# Substitutions in a minibinder against CutA

The target was the divalent-cation tolerance protein CutA from Candidatus Poseidoniales, possibly a single domain of it.

Target sequence: MSITSIEDFMSSPLFMPEQLLIILTTLPSEWDEYRVGSFAQLLLESGAACIEYSPVQSVYRWEGQVTSSKEWKLEIKSSFSCKKRLLDVLSLHHPYDVPQLVYLSAETSELYATWASQDLPKDAGE

Starting binder: GMEEKKKEAKEKFEEFADDLKENGIFLPEEFAIILFELLEETEDEEDKEILEEIESLFLEIAEEFYYGSDYDESKIDQIKELFDQLL

Modelled complex:
């Protein structure tokens, strides 16, 4: 993506109020719910507003074969202000070498956006 | 006046840069707004060229942040030098 003017930037998710960052990732099914919850807490401490997780069945192609596996699906909701902090935590602590990381920009209500962007952290991961 | 707005823009940039460098927090709103106003209102060609360079460097930082890359911290120092030339 190339933004070439400040005016274009001011129409982007990095600037627009009421824009929510959603990060989708998965964790291994070998983790119990307590360990998944601890990982979610780490993301909250890094600035995420809300983390939802649930069991999921993943189906994908690997080396020409259809593979199926159980995983935990995580949906991380945050303001865009914390995107880099969250990506850094995911890069450092995620159990997969090449994790699924899908980023979405979503509109939300003014009240939810305000709530999601409050209490920004000062110290990454600690 | 225009000189006061340039000083305010430098202050807002320094606040933005501190948030980003010290806490990894991207809070561009106040700086982006005043930079936009300066770009719209500045008539002096030399000043306009400096502001456009500031704009370009800031947008590079924003792009690096958006993709989750480590941004080049020297761009913050370059913007600070450009504000010194502007003032």

All structures were predicted, and every outcome came from comparing computed interfaces rather than from measurement.

## Step 1: Phe36→Tyr/Glu55→Arg

In the binder's second helix, Phe36 lay against target Ile6, Glu7 and Met10. Glu55, in the third helix, touched target Ser5 and Ile6 and hydrogen-bonded to the Ile6 backbone.

The variant was expected to be a weaker binder than the starting design, which remained the incumbent. The pose shifted: Tyr36 now bonded to the backbone of target Ile3, while Arg55 only grazed Ile3 and Thr4. Losing the glutamate's hydrogen bond may have loosened the fit, though the substitutions were not tested separately.

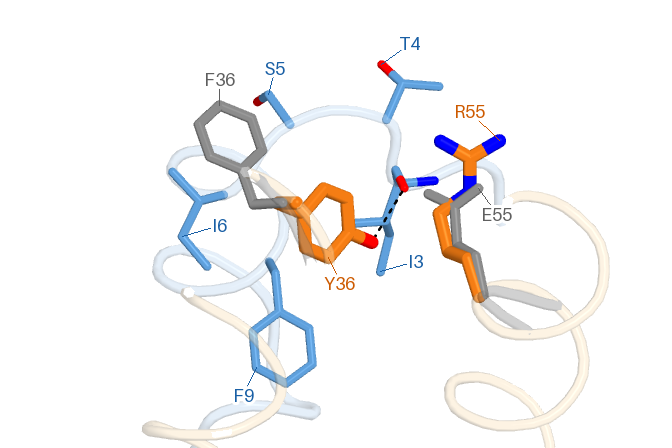
Phe36→Tyr/Glu55→Arg near target Ile3, Ile6 and Phe9, with the old binder laid onto the new pose, old side chains in gray, new ones in orange and target residues in blue. Here and below, any dashes link polar atoms that lie close in one sampled model; some don't hold up in repeat predictions, and the text doesn't count them.

## Step 2: Phe26→Asn

Binder Phe26, in the loop after the first helix, contacted target Phe9, Leu14 and Ser81, and its backbone hydrogen-bonded with Ser81.

A weaker binder was predicted, and the incumbent stayed. Asn26 kept the backbone bonds but reached neither Phe9 nor Leu14. A small polar amide was probably a poor replacement for a ring against these hydrophobic side chains.

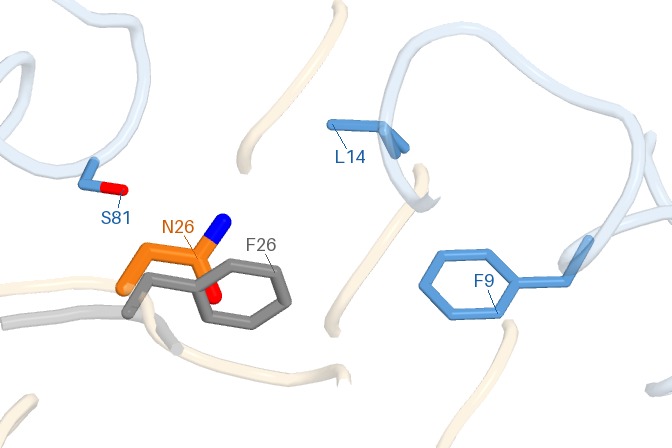
Phe26→Asn with target Phe9, Leu14 and Ser81.

## Step 3: Gly24→Pro

Gly24, in the same binder loop, only brushed target Ser81 and Arg85.

With proline there, the design was expected to bind more weakly and was dropped. Pro24 rested against target Lys84 and Arg85, so lost contact did not explain the result. Its rigid ring may have restricted a backbone shape that glycine allowed.

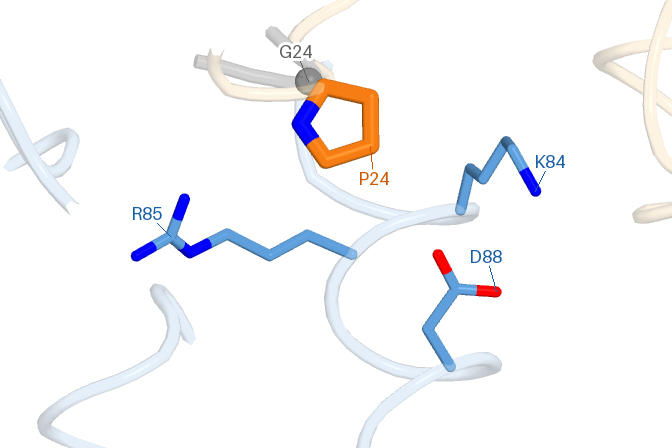
Gly24→Pro beside target Lys84, Arg85 and Asp88.

## Step 4: Ile25→Arg/Leu39→Arg

The binder's loop residue Ile25 sat against target Arg85 and Pro121, and Leu39 in the second helix touched target Ile6.

The pair gave a weaker predicted binder and was not kept. Arg25 formed a salt bridge with target Asp119 but lay near the like-charged Arg85, while Arg39 traded Ile6 for a salt bridge with target Glu7. The charge pairs apparently did not make up for the lost hydrophobic packing.

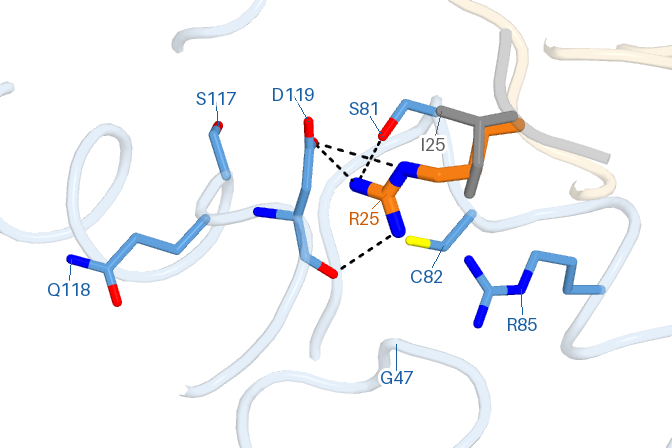
Ile25→Arg among target Ser81, Arg85 and Asp119.

## Step 5: Glu63→Met

Glu63, in the binder's third helix, made only marginal contact with target Met1.

The variant was expected to bind about as well as the incumbent, which was retained. Met63 settled against target Met1 and Ile3, while binder Tyr71 lost contact with target Lys84. Extra packing at the target's possibly mobile N-terminus seemed to be worth little.

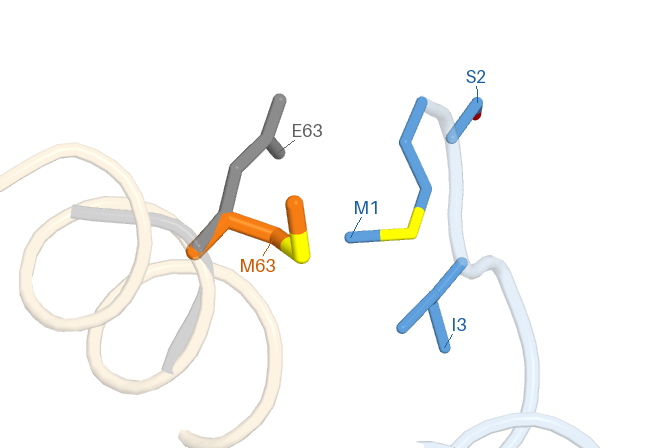
Glu63→Met near target Met1, Ser2 and Ile3.

## Step 6: Glu22→Trp/Gly68→Met

Glu22, in the binder's first helix, had no consistent target contact. Gly68, in the loop after the third helix, just skimmed target Leu87.

This design was expected to be a weaker binder and was set aside. Neither new side chain found a steady partner, and binder Phe26 lost target Phe9 and Leu14. The cost was probably indirect, but the contacts did not reveal which substitution caused it.

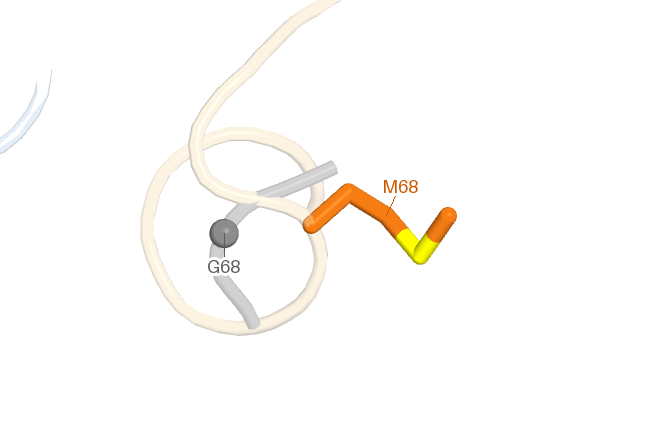
Gly68→Met, with the old binder laid onto the new pose and no target residue close enough to draw.

## Step 7: Phe36→Leu/Leu59→Phe

Binder Phe36 covered target Ile6, Glu7 and Met10. Leu59, in the third helix, lay along target Ile3 through Ile6 and touched Phe9.

The prediction was for a weaker binder, so the incumbent held. Leu36 reached only Ile6, Phe59 gained no new partners, and binder Ala32 lost target Ile6 and Phe15. Reduced coverage at 36 or crowding at 59 could have been responsible.

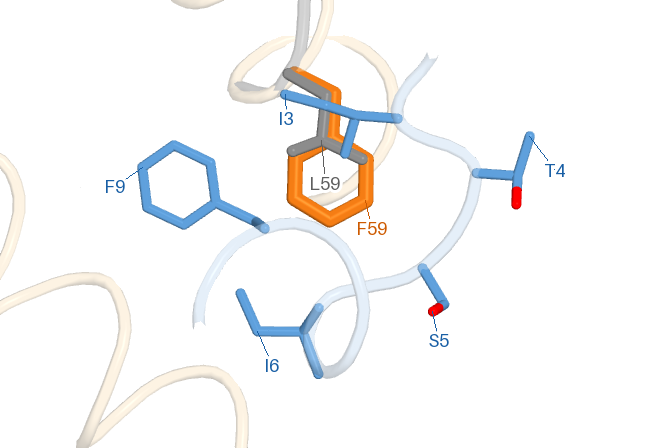
Leu59→Phe against target Ile3, Thr4, Ser5, Ile6 and Phe9.

## Step 8: Ala32→Val/Phe36→Tyr

Ala32, in the binder's second helix, faced target Ile6, Phe9 and Phe15. One turn along, Phe36 met target Ile6, Glu7 and Met10.

Together, these substitutions were expected to make a stronger binder, and the variant became the incumbent. Val32 kept alanine's partners and added Met10, while Tyr36 preserved the old ring's contacts. Valine plausibly filled spare room in the hydrophobic patch, although neither substitution could be credited alone. Tyr36 had also appeared in step 1, so its effect seemed to depend on the accompanying change.

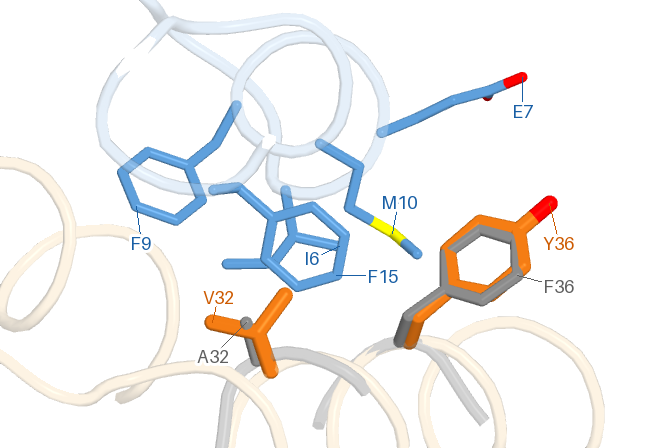
Ala32→Val/Phe36→Tyr with target Ile6, Glu7, Phe9, Met10 and Phe15.

## Step 9: Glu22→Lys

In the new incumbent, binder Glu22 lightly touched target Asp123.

Reversing the charge left the expected binding essentially unchanged, and the substitution was not adopted. Lys22 also only grazed Asp123 and formed no salt bridge. The position was probably too peripheral for its charge to matter.

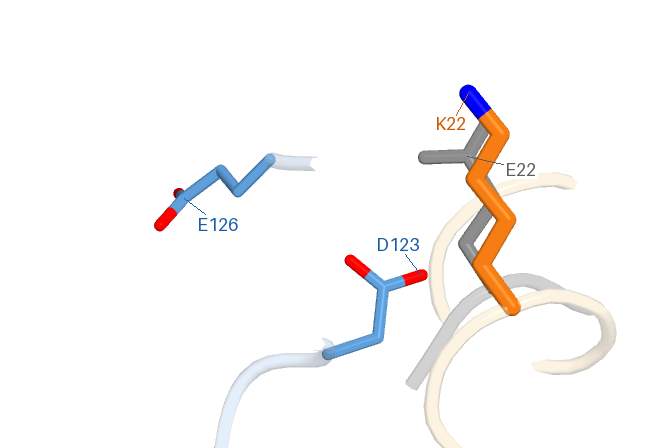
Glu22→Lys near target Asp123 and Glu126.

## Step 10: Glu22→Leu/Leu59→Ala

Binder Glu22 sat at the fringe by target Asp123, while Leu59 contacted target Ile3, Thr4, Ser5 and Phe9.

Expected to be a weaker binder than the incumbent, the variant was discarded. Leu22 had no stable contact, and Ala59 kept the N-terminal residues but fell short of Phe9. Since position 22 made so little contact, a gap beside Phe9 was the likelier cause.

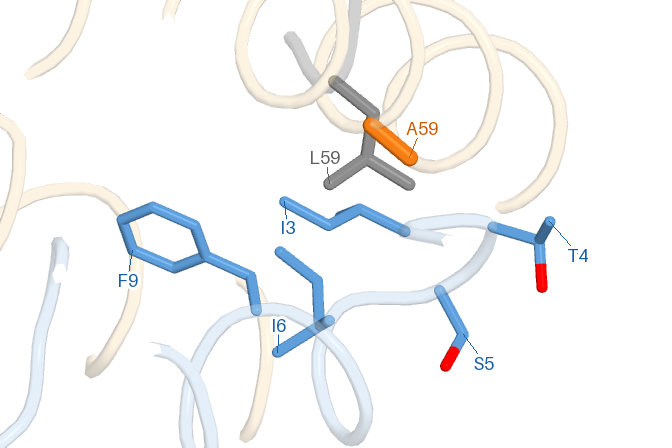
Leu59→Ala with target Ile3, Thr4, Ser5, Ile6 and Phe9.

## Step 11: Gly24→Gln/Phe65→Tyr

Binder Gly24 skimmed target Ser81 and Arg85. Phe65, late in the third helix, lay against target Leu14, Ser81, Lys83 and Lys84.

The result was predicted to be neither a stronger nor a weaker binder, leaving the incumbent in place. Gln24 leaned on Arg85, and Tyr65 hydrogen-bonded to the backbone of target Phe80, Ser81, Lys83 and Lys84. The cost of burying a hydroxyl may have offset those bonds, or the substitutions may have cancelled each other.

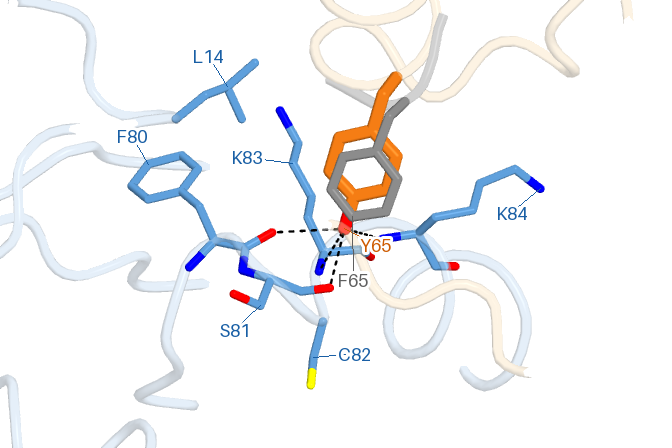
Phe65→Tyr among target Leu14, Phe80, Ser81, Lys83 and Lys84.

## Step 12: Ile25→Ala

In the incumbent, binder Ile25 nestled against Leu120 and Pro121 in the target's C-terminal loop.

This single substitution was expected to yield a much weaker binder and was rejected. Ala25 lost both partners and only brushed target Ser81, while neighboring Phe26 lost a backbone hydrogen bond to Ser81. Isoleucine's hydrophobic bulk probably both gripped the target and positioned the binder's loop.

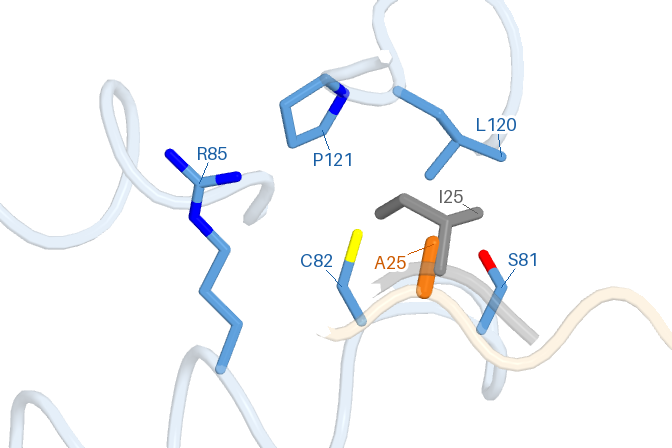
Ile25→Ala with target Ser81, Arg85, Leu120 and Pro121.

## Step 13: Asn23→Phe

Asn23, at the end of the binder's first helix, hydrogen-bonded through its backbone to target Arg85 and also bonded to the backbone of target Asp123.

Predicted binding was about the same, so the incumbent stood. Phe23 kept the Arg85 bond, which needed no particular side chain, and exchanged the Asp123 bond for packing against target Lys122. The trade appeared roughly even.

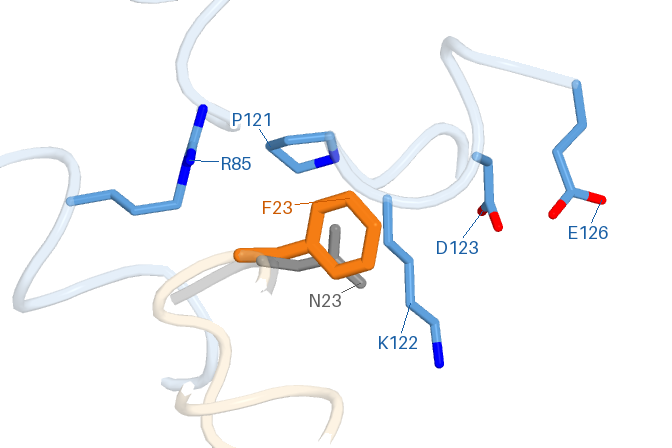
Asn23→Phe near target Arg85, Lys122 and Asp123.

## Step 14: Gly24→Asp/Tyr66→Arg

Binder Gly24 made slight contact with target Ser81 and Arg85. Tyr66, in the third helix, touched target Met1 and Leu14 and bonded through its backbone to Lys83.

A far weaker binder was expected, and neither substitution was kept. Asp24 met target Lys84 but sat near the like-charged Asp88. Arg66 retained Leu14 and Lys83, yet both it and binder Tyr67 lost Met1. Charge repulsion and the missing aromatic ring could each have contributed.

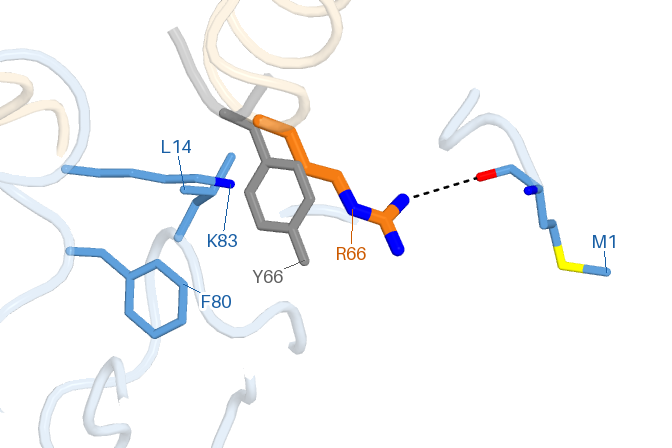
Tyr66→Arg with target Met1, Leu14, Phe80 and Lys83.

## Step 15: Ile25→Thr/Phe26→Leu

In the binder's loop, Ile25 contacted target Leu120 and Pro121, and Phe26 contacted target Phe9, Leu14 and Ser81.

The incumbent remained, as the variant was expected to be a much weaker binder. Thr25 only grazed target Ser81 and Cys82. Leu26 kept Leu14 and the backbone pairing with Ser81 but missed Phe9. As in steps 2 and 12, smaller side chains apparently could not span these hydrophobic sites.

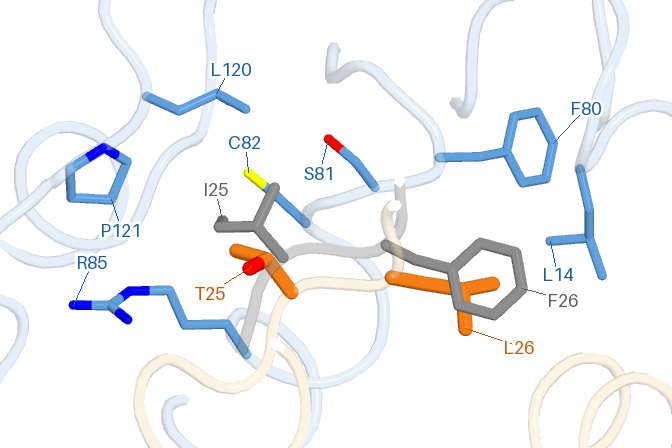
Ile25→Thr/Phe26→Leu with target Leu14, Ser81, Cys82, Leu120 and Pro121.

## Step 16: Glu55→Trp/Tyr66→Glu

Binder Glu55 touched target Ser5 and Ile6 and bonded to the Ile6 backbone. Tyr66 lay against target Met1 and Leu14, with a backbone bond to Lys83.

Expected binding was far weaker, and the pair was dropped. Trp55 bonded to Ser5 and reached target Phe9 but lost the Ile6 bond, while Glu66 lost Met1. Binder Val32 and Leu35 also parted from Ile6. Glutamate at 55 may have capped the start of the target's helix in a way a bulky ring could not, though the change at 66 might have mattered as much.

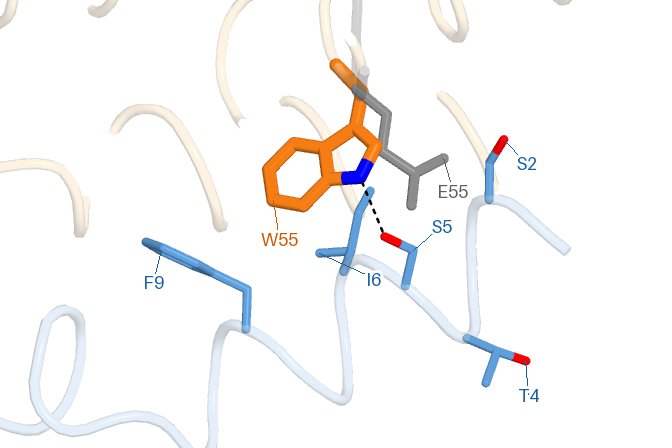
Glu55→Trp beside target Thr4, Ser5, Ile6 and Phe9.

## Step 17: Phe65→His

Binder Phe65 rested against target Leu14, Ser81, Lys83 and Lys84.

With histidine, the design was expected to be a stronger binder, and it became the incumbent. His65 gave up Leu14, stayed against both lysines and hydrogen-bonded to the backbone of target Phe80 and Ser81. Binder Ser69 also gained a backbone bond to Lys84. Tyrosine had made similar bonds in step 11 without a net gain, so histidine's smaller polar ring may have fitted this site better.

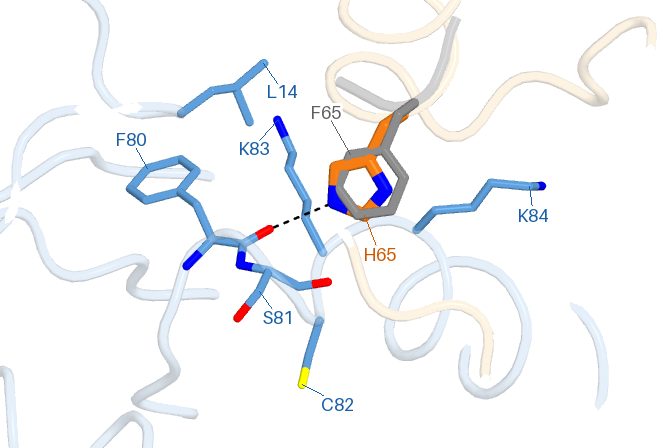
Phe65→His among target Leu14, Phe80, Ser81, Lys83 and Lys84.

## Step 18: Pro28→Ile/Glu55→Phe

Pro28, at the start of the binder's second helix, touched target Phe9. Binder Glu55 lay against target Ser5 and Ile6, bonded to the Ile6 backbone.

The variant was expected to be a far weaker binder and was not kept. It could not be placed reliably on the target, so its contacts offered no explanation. Removing a helix-starting proline or the glutamate's hydrogen bond were both plausible causes.

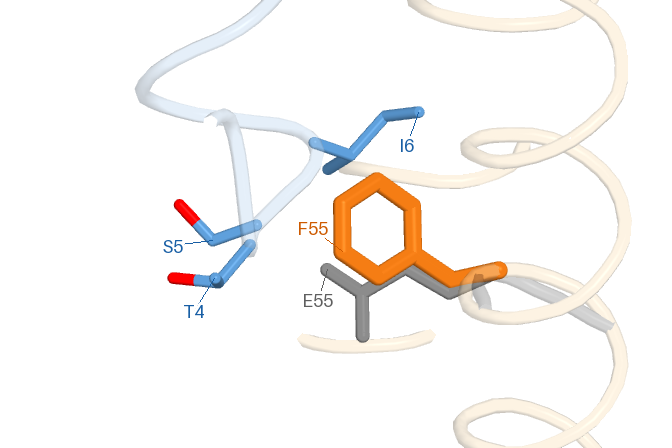
Glu55→Phe near target Thr4, Ser5 and Ile6, with the variant laid onto the earlier design's pose.

## The final design

The best design came from step 17 and carried Ala32→Val/Phe36→Tyr/Phe65→His. It had a confidently predicted interface and was expected to be a far stronger binder than the starting design.

Final binder: GMEEKKKEAKEKFEEFADDLKENGIFLPEEFVIILYELLEETEDEEDKEILEEIESLFLEIAEEHYYGSDYDESKIDQIKELFDQLL

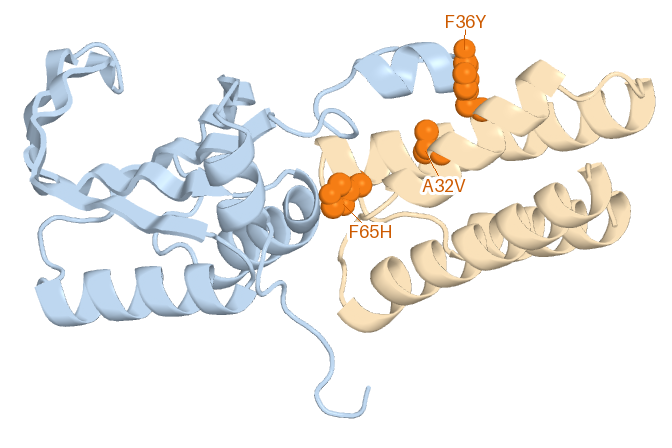
The final complex, with the target in pale blue, the binder in pale orange and the side chains that differ from the start as orange spheres.

## What the predictions favored against CutA

The predictions favored close hydrophobic coverage of target Ile6, Phe9, Met10, Leu14 and Phe15. In the binder, this meant an aromatic ring at 26, valine at 32 together with tyrosine at 36, and leucine at 59. Isoleucine at 25 supplied hydrophobic bulk near target Pro121, and shrinking it was the costliest single substitution.

Polar groups were favored where they met the target's backbone: His65 at target Phe80 and Ser81, and Glu55 at target Ile6. The binder's own backbone bonded to target Ser81, Lys83, Lys84 and Arg85. Keeping Pro28, Leu39, Glu55 and Tyr66 looked prudent, although each was replaced only alongside another substitution.

The predictions argued against smaller side chains at binder positions 25 and 26 and against proline at 24. With less certainty, they disfavored aspartate at 24, bulky residues at 55 and charges in place of the hydrophobic contacts at 25, 39 and 66. Substitutions at the peripheral positions 22, 23 and 63 brought no predicted gain.